Engineer: The target is a CENP-V/GFA domain-containing protein from Pseudomonadota: MATAVIECTCGKCAITLADGTAKLKFQCGCEDCRQALQYSHSHGGVQPDPLPELYYMSSDIVEVQGKEFMKAFQLRDEDPDILGMSTRIYCTECYSIIGVDHPIYEDNVFLNFPKHCKNGGDLSAPLTAYVNMIDYTEEIGPLPTEEIPLFTTGRFQQELDRIFDIPVVADTFKPRETPLEGITLSKLIQDLGPVTILGLDKGSDLN

The starting design is a 67-residue minibinder: MTLEEIYAIEDLDDRGKAMLQYMQENGIDLEETKKALRKILKEYEDELDEETFLFLFYVLIHIRRAQ

The predicted pose of the binder on its target:
Amino acid sequence: MATAVIECTCGKCAITLADGTAKLKFQCGCEDCRQALQYSHSHGGVQPDPLPELYYMSSDIVEVQGKEFMKAFQLRDEDPDILGMSTRIYCTECYSIIGVDHPIYEDNVFLNFPKHCKNGGDLSAPLTAYVNMIDYTEEIGPLPTEEIPLFTTGRFQQELDRIFDIPVVADTFKPRETPLEGITLSKLIQDLGPVTILGLDKGSDLN
Amino acid sequence: MTLEEIYAIEDLDDRGKAMLQYMQENGIDLEETKKALRKILKEYEDELDEETFLFLFYVLIHIRRAQ
């Protein structure tokens, strides 16, 4: 397995993964992803795609560069009993989002948006699904093709069962079979200190 | 196909497709239906059961793809 560097756009901070091969690719219509990327853009980051590509990367970090330029945020103060506790690590200088962590990943994987930072990994994983598409309205953009499965939200058990029947999805979220070489993204985030709570209303757009 | 037969379809994506065809055959205004579905899904998200929500979502998707 080849290591890979995920770097912010300005180059001041980076993480090096023990395994740089992305496990799974989705395109996500969710409002939270849009809000987070719009927040980044409002501070000088890359203009967000209306339907961003996201990749699940192995959460095993063997080197951290420029840690003093890293912080984490959450969009709002979420009840821990409610899904949506995403924590996003970013560069304080260019506001590139490097990774997204969530308790449901159980420290096996984390999310990366390669068009919004510099991901040196193997991103050859094919698009598996469009997810969270209830939030992707006509005003945001055109519907994708019928050839790739389209899912509404992660809240409904019927849909969760359907998406986890896809073998690559099931494989992505199972516990790691090899020992951790470095630290998880959650451990890195913990070491950065207090997480900033932005306080954005659900359904609000930043521009 | 009758509405009774449409609601007997188990796969919600297929049911949505059949509903689109029903609406087309009966001259139902697809643009008005699209607007109504979007409003219903947004306003009643927490009140609709999963089956109804997913069915209405797939009807909306099939209308959008037909345009």
């Amino acid at each position: 397995m080849a290591t890979a560097v995920i770097e912010c756009t300005c180059g001041k901070c980076a993480i090096t993964l023990a395994d740089g091969t992305a496990k799974l690719k989705f395109q996500c219509g969710c409002e939270d992803c849009r809000q987070a990327l719009q927040y980044s853009h409002s501070h000088g980051g890359v203009q967000p795609d209306p339907l961003p590509e996201l990749y699940y990367m192995s959460s095993d970090i063997v080197e951290v560069q420029g840690k003093e330029f890293m912080k984490a945020f959450q969009l709002r103060d979420e009840d821990p009993d409610i899904l949506g506790m995403s924590t996003r690590i970013y560069c304080t200088e260019c506001y590139s989002i490097i990774g997204v962590d969530h308790p449901i990943y159980e420290d096996n994987v984390f999310l990366n948006f390669p068009k919004h930072c510099k991901n040196g990994g193997d991103l050859s994983a094919p698009l598996t699904a469009y997810v969270n598409m209830i939030d992707y309205t006509e005003e945001i953009g055109p519907l994708p093709t019928e050839e790739i499965p389209l899912f509404t939200t992660g809240r409904f058990q019927q849909e969760l069962d359907r998406i986890f029947d896809i073998p690559v999805v099931a494989d992505t979220f199972k516990p790691r079979e090899t020992p951790l070489e470095g630290i998880t993204l959650s451990k890195l985030i913990q070491d950065l200190g207090p997480v900033t709570i932005l306080g954005l209303d659900k359904g609000s757009d930043l521009n | 196909m009758t509405l009774e037969e449409i609601y007997a379809i188990e796969d919600l994506d297929d049911r949505g497709k059949a509903m689109l065809q029903y609406m087309q055959e009966n001259g139902i205004d697809l643009e008005e239906t699209k607007k109504a579905l979007r409003k219903i899904l947004k306003e009643y998200e927490d009140e609709l059961d999963e089956e109804t929500f997913l069915f209405l979502f797939y009807v909306l998707i099939h209308i959008r793809r037909a345009q």

How does it sit?

Analyst: Every structure and binding outcome here is a computed prediction, with nothing measured experimentally. The binder uses helices 3 and 4 to cover a site between target M133 and R162, so residues numbered above 67 are always the target's. Binder F53, L54 and F57 rest on a largely hydrophobic patch that includes I134, T152 and F156. Around them, binder K34 and E45 form salt bridges with E138 and R155, respectively, and R64 hydrogen bonds to the backbone of a target loop.

Engineer: Any binding penalty from Y58W/I61T? On helix 4, Y58 hydrogen bonds to target R162, and I61 rests against L143.

Analyst: None; it's a predicted bonus, and this variant becomes the reference, the design to build on and compare against. W58 lies against target L150, while T61 only grazes L143. Binder R38 and E50 gain hydrogen bonds to the backbone of I134 and Q158, respectively, and K34 loses its salt bridge. The larger ring may suit the hydrophobic surface, though neither substitution can be credited alone.

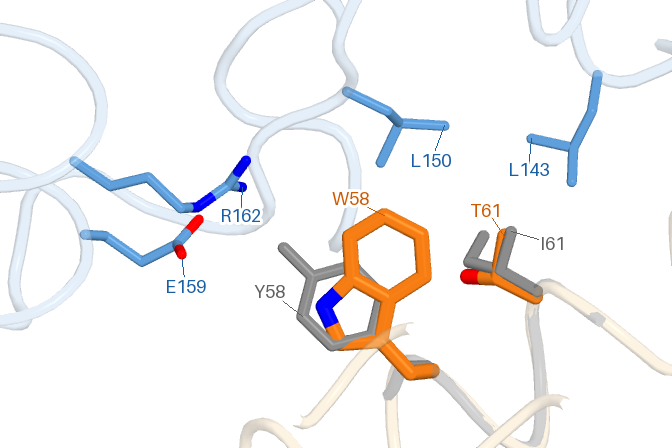
Y58W/I61T near target L143, L150, E159 and R162, with old side chains gray, new ones orange and target residues blue. Only one of the repeated predictions is pictured each time, with dashes for its possible hydrogen bonds; the text goes by what most predictions agree on, which may be fewer bonds.

Engineer: Consider R38V/E45D. Besides that backbone bond, R38 touches target T137 and pairs with E138, while E45 pairs with R155. Does this raise, lower or preserve binding?

Analyst: It lowers predicted binding sharply, and no reliable pose emerges. Valine cannot make arginine's polar contacts, and aspartate has less reach than glutamate, so helix 3 may lose two anchors at once.

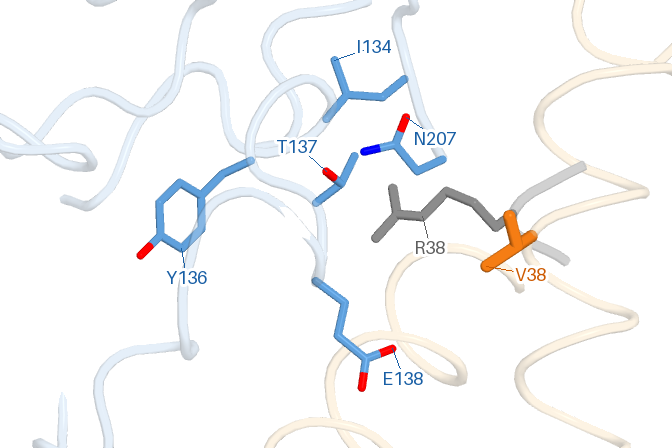
R38V beside target I134, Y136, T137 and E138.

Engineer: What happens to binding in the K34Y/K42E variant? K34 leans on target E138, and K42 has no lasting contact.

Analyst: It likely goes down. Y34 touches E138 and hydrogen bonds to it, but R38 loses its hold on I134 and T137, and binder L41 comes away from I134. The bulky ring may unsettle helix 3, or the charge reversal at position 42 may matter.

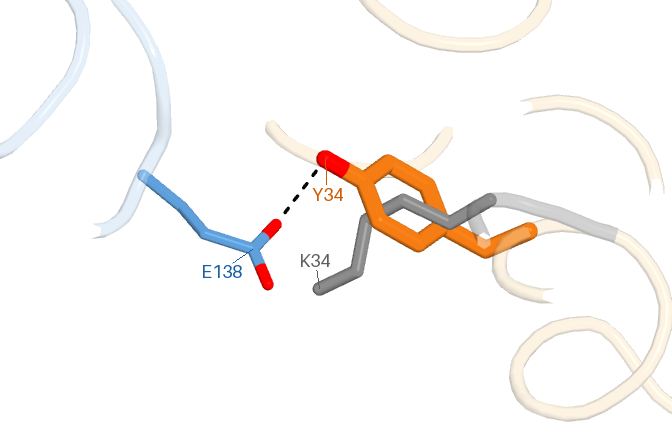
K34Y beside target E138.

Engineer: Any penalty from R38K/R65E? R38 engages target I134, T137 and E138, and R65 lies against E146.

Analyst: Yes, a predicted penalty. K38 forms salt bridges with E138 and E139 but lacks the backbone bond, and E65 merely brushes L143. K34 regains its salt bridge, while L41 loses I134 and E50 loses Q158. Positive charge alone may not replace arginine's branched hydrogen-bonding group, and target E146 probably repels E65.

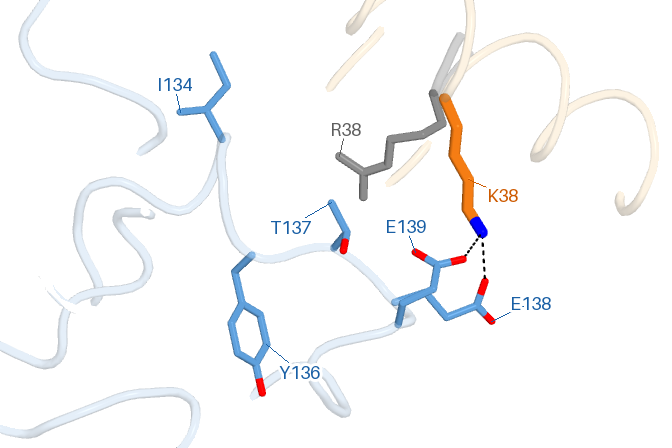
R38K with target I134, T137, E138 and E139.

Engineer: Consider E45I/R64F. E45 pairs with target R155. R64 hydrogen bonds to the backbone of Y136, T137 and G141 and also touches E138 and L143. Is binding raised, lowered or preserved?

Analyst: Greatly lowered in the prediction, with the binder's placement left uncertain. Neither new side chain can form a salt bridge or donate a hydrogen bond, which plausibly loosens both edges of the interface.

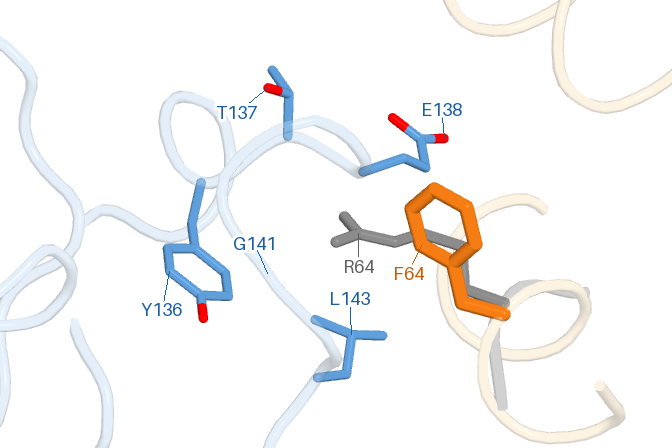
R64F laid onto the earlier design's pose, with target Y136, T137, E138, G141 and L143.

Engineer: What happens with L12Q/R65N? L12, on helix 2, just grazes target Q158, and R65 rests on E146.

Analyst: Binding likely drops a long way, and there is no dependable pose to inspect. A short, neutral asparagine may serve E146 poorly, and glutamine could disturb the binder's own packing, but both ideas are tentative.

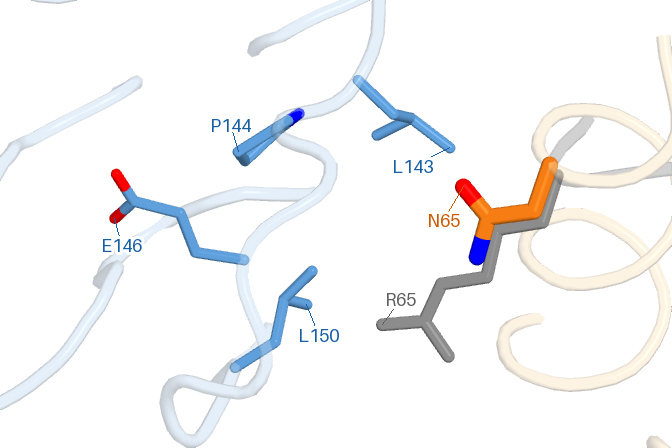
R65N near target L143, P144, E146 and L150.

Engineer: Any cost from L12E/K17T? L12 has only that glancing contact with target Q158, and K17 has no consistent partner.

Analyst: Yes, predicted binding is weaker. E12 skims Q158 and R162, and T17 still has no steady contact. The contacts don't explain the decline.

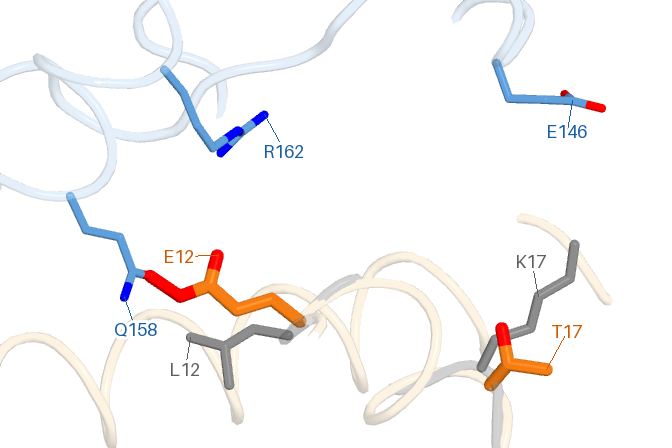
L12E/K17T with target E146, Q158 and R162.

Engineer: Consider R38H/F53W. R38 holds target I134, T137 and E138, and F53 sits against I134 and F156. Does binding rise, fall or hold?

Analyst: It is predicted to fall. W53 keeps both partners, but H38 hardly reaches E138. K34 regains its salt bridge, yet packing is lost between L41 and I134, E45 and R155, and E50 and Q158. Histidine seems too short to do arginine's job, and the larger ring at 53 may displace its neighbours.

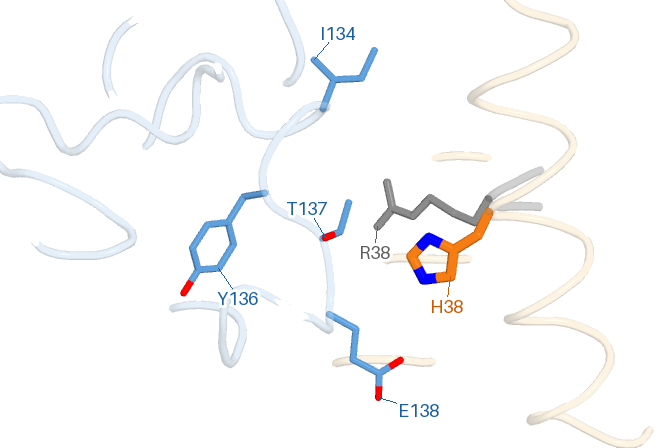
R38H beside target I134, Y136, T137 and E138.

Engineer: What happens to binding in the L54F/R65K variant? L54 nestles among target T152, Q158 and E159, and R65 touches E146.

Analyst: It likely goes down steeply, and the binder finds no convincing placement. The space around position 54 may be too tight for an aromatic ring, although lysine's shorter reach at 65 could also contribute.

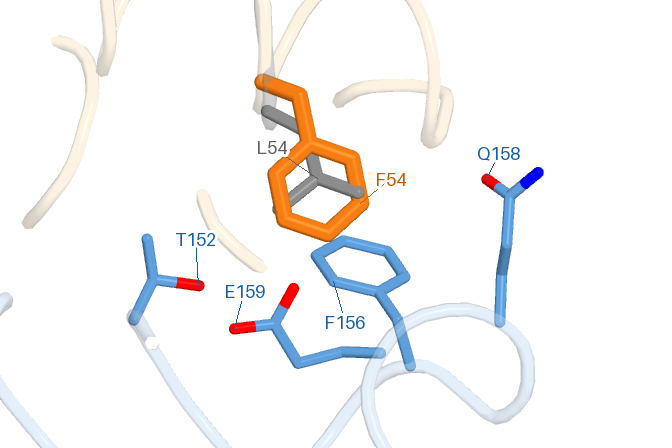
L54F among target T152, F156, Q158 and E159.

Engineer: Any penalty from A36I/F53Y? A36 makes no regular target contact, and F53 meets I134 and F156.

Analyst: Yes, modelled binding suffers. I36 makes no regular contact either, and Y53 keeps the same partners, so the contacts offer no explanation. Burying a hydroxyl could be costly, as could fitting a branched side chain into helix 3.

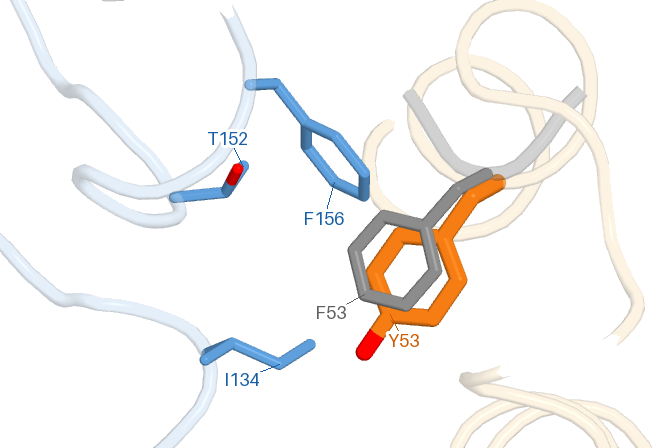
F53Y with target I134, T152 and F156.

Engineer: Consider Y7R/K34R. Y7, on helix 1, has no stable target contact, and K34 touches E138 without a salt bridge. Does this raise, lower or preserve binding?

Analyst: It raises predicted binding, and both substitutions join the reference. R34 lies against E138 and forms a salt bridge with it, R7 has no stable contact, and R64 gives up its packing against T137. Arginine's reach toward the acidic side chain is a plausible reason, but an indirect effect of R7 can't be excluded.

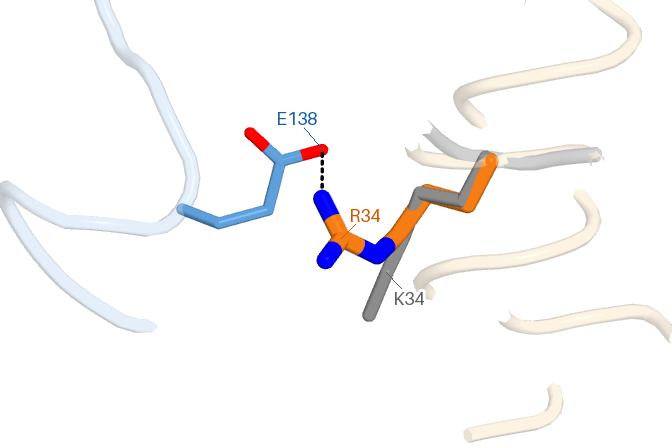
K34R beside target E138.

Engineer: What happens with L54Y/R65K? In this reference, L54 touches target T152, F156, Q158 and E159, and R65 forms a salt bridge with E146.

Analyst: Binding is expected to drop heavily. Y54 keeps only T152 and E159, and K65 leaves E146 for a faint contact with L143. Leucine may fit better than either aromatic ring, but both of those variants also carry R65K, so the causes remain entangled.

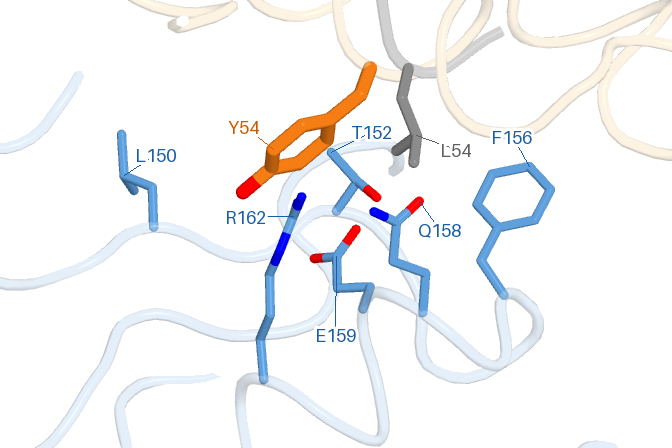
L54Y among target T152, F156, Q158 and E159.

Engineer: Any binding penalty from L60F/R64A? L60 only brushes target E138, while R64 bonds to the backbone of Y136, T137 and G141.

Analyst: Yes, a large predicted one, with no trustworthy pose. Alanine offers nothing to the loop's backbone carbonyls, which probably removes an anchor. Extra bulk at position 60 may add to the damage.

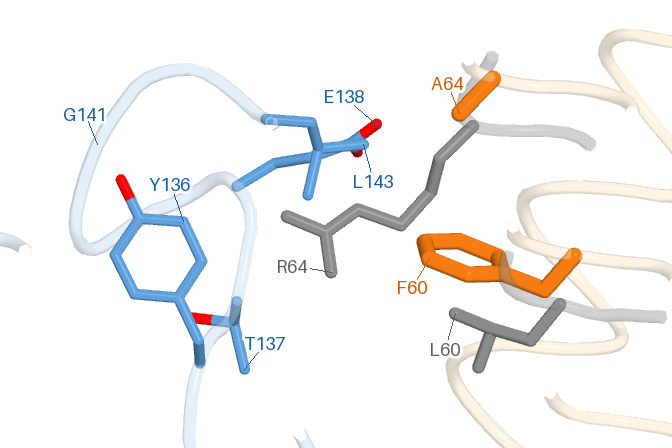
L60F/R64A near target Y136, T137, E138, G141 and L143.

Engineer: Consider E50L/F57L. E50 now touches target F156 and bonds to the backbone of Q157. F57 spans M133, I134, L150 and T152. Is binding raised, lowered or preserved?

Analyst: Lowered by a wide margin in the prediction. L50 keeps F156 without the hydrogen bond, and L57 reaches only I134 and T152. Binder D13 gains a salt bridge with R162, and W58 picks up T152 and a hydrogen bond to E159, but R38 loses T137 and L54 loses T152. Leucine at 57 probably underfills the central patch, and the missing polar group at 50 may matter too.

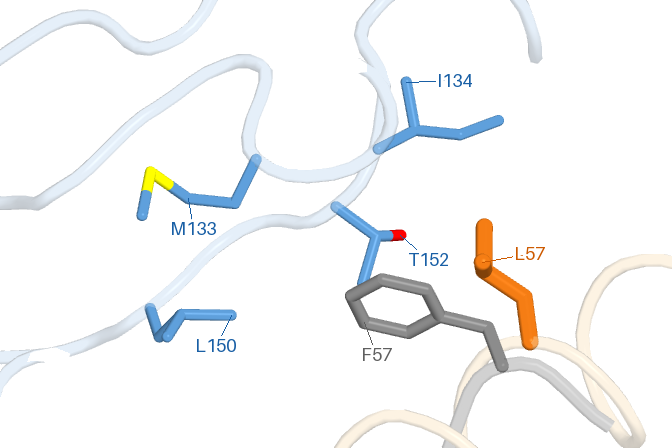
F57L against target M133, I134, L150 and T152.

Engineer: What happens to binding in the L12A/E50S variant? L12 skims target Q158, and E50 has those contacts with F156 and Q157.

Analyst: It likely goes up, and this variant becomes the reference. S50 stays against F156 and hydrogen bonds to Q158, A12 has no lasting contact, and binder D46 gains a salt bridge with R155. A small polar residue may let this edge settle more comfortably, though trimming position 12 could also help.

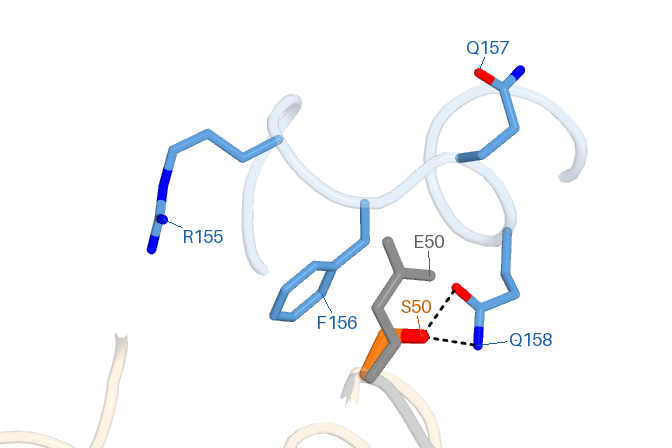
E50S beside target R155, F156, Q157 and Q158.

Engineer: Any penalty from L60I/R64N? L60 grazes target E138. R64 bonds to the backbone of Y136 and G141 and lies along E138 and L143.

Analyst: Yes, a severe predicted penalty, and the pose is unresolved. Asparagine can donate hydrogen bonds, but it is neutral and probably too short to bridge the loop. That fits the other replacements of R64, although each comes with a second substitution.

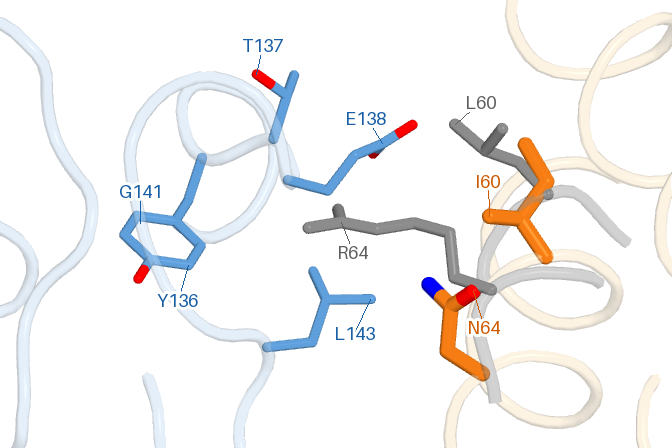
L60I/R64N near target Y136, T137, E138, G141 and L143.

Engineer: Which design comes out best overall?

Analyst: The one carrying Y7R/L12A/K34R/E50S/Y58W/I61T. It is predicted to bind far better than the start, and its interface is modelled with confidence. Its sequence is: MTLEEIRAIEDADDRGKAMLQYMQENGIDLEETRKALRKILKEYEDELDSETFLFLFWVLTHIRRAQ

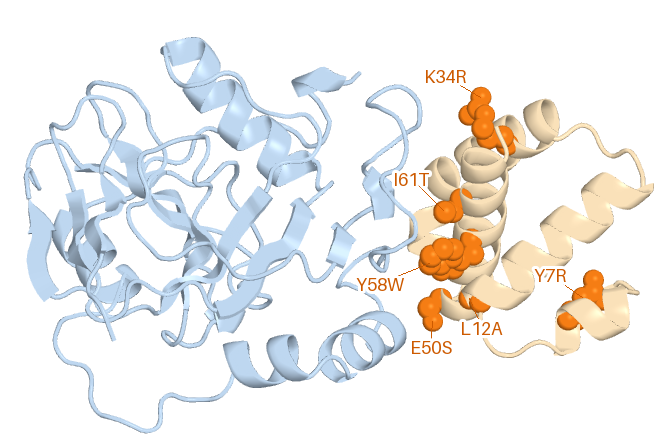
The whole final complex, with the target pale blue, the binder pale orange and side chains that differ from the start as orange spheres.

Engineer: What does this target want from a binder?

Analyst: The predictions favor a closely fitted hydrophobic face on helix 4. That means phenylalanine at 53 against target I134 and F156, leucine at 54 among T152, F156, Q158 and E159, phenylalanine at 57 over M133, I134 and T152, and tryptophan at 58 on L150.

Around that face, they favor arginines at 34 and 38 for target E138 and at 65 for E146, with R38 and R64 supplying hydrogen bonds to the target's backbone. At the other edge, acidic residues at 45 and 46 meet R155, and a small polar residue at 50 reaches Q158.

They disfavor shortening or neutralizing the arginines at 38, 64 and 65, replacing E45, enlarging 53 or 54, and shrinking 57. Because the substitutions all come in pairs, each preference is an inference, best supported at R38, R64 and R65, where several different replacements all accompany weaker predicted binding.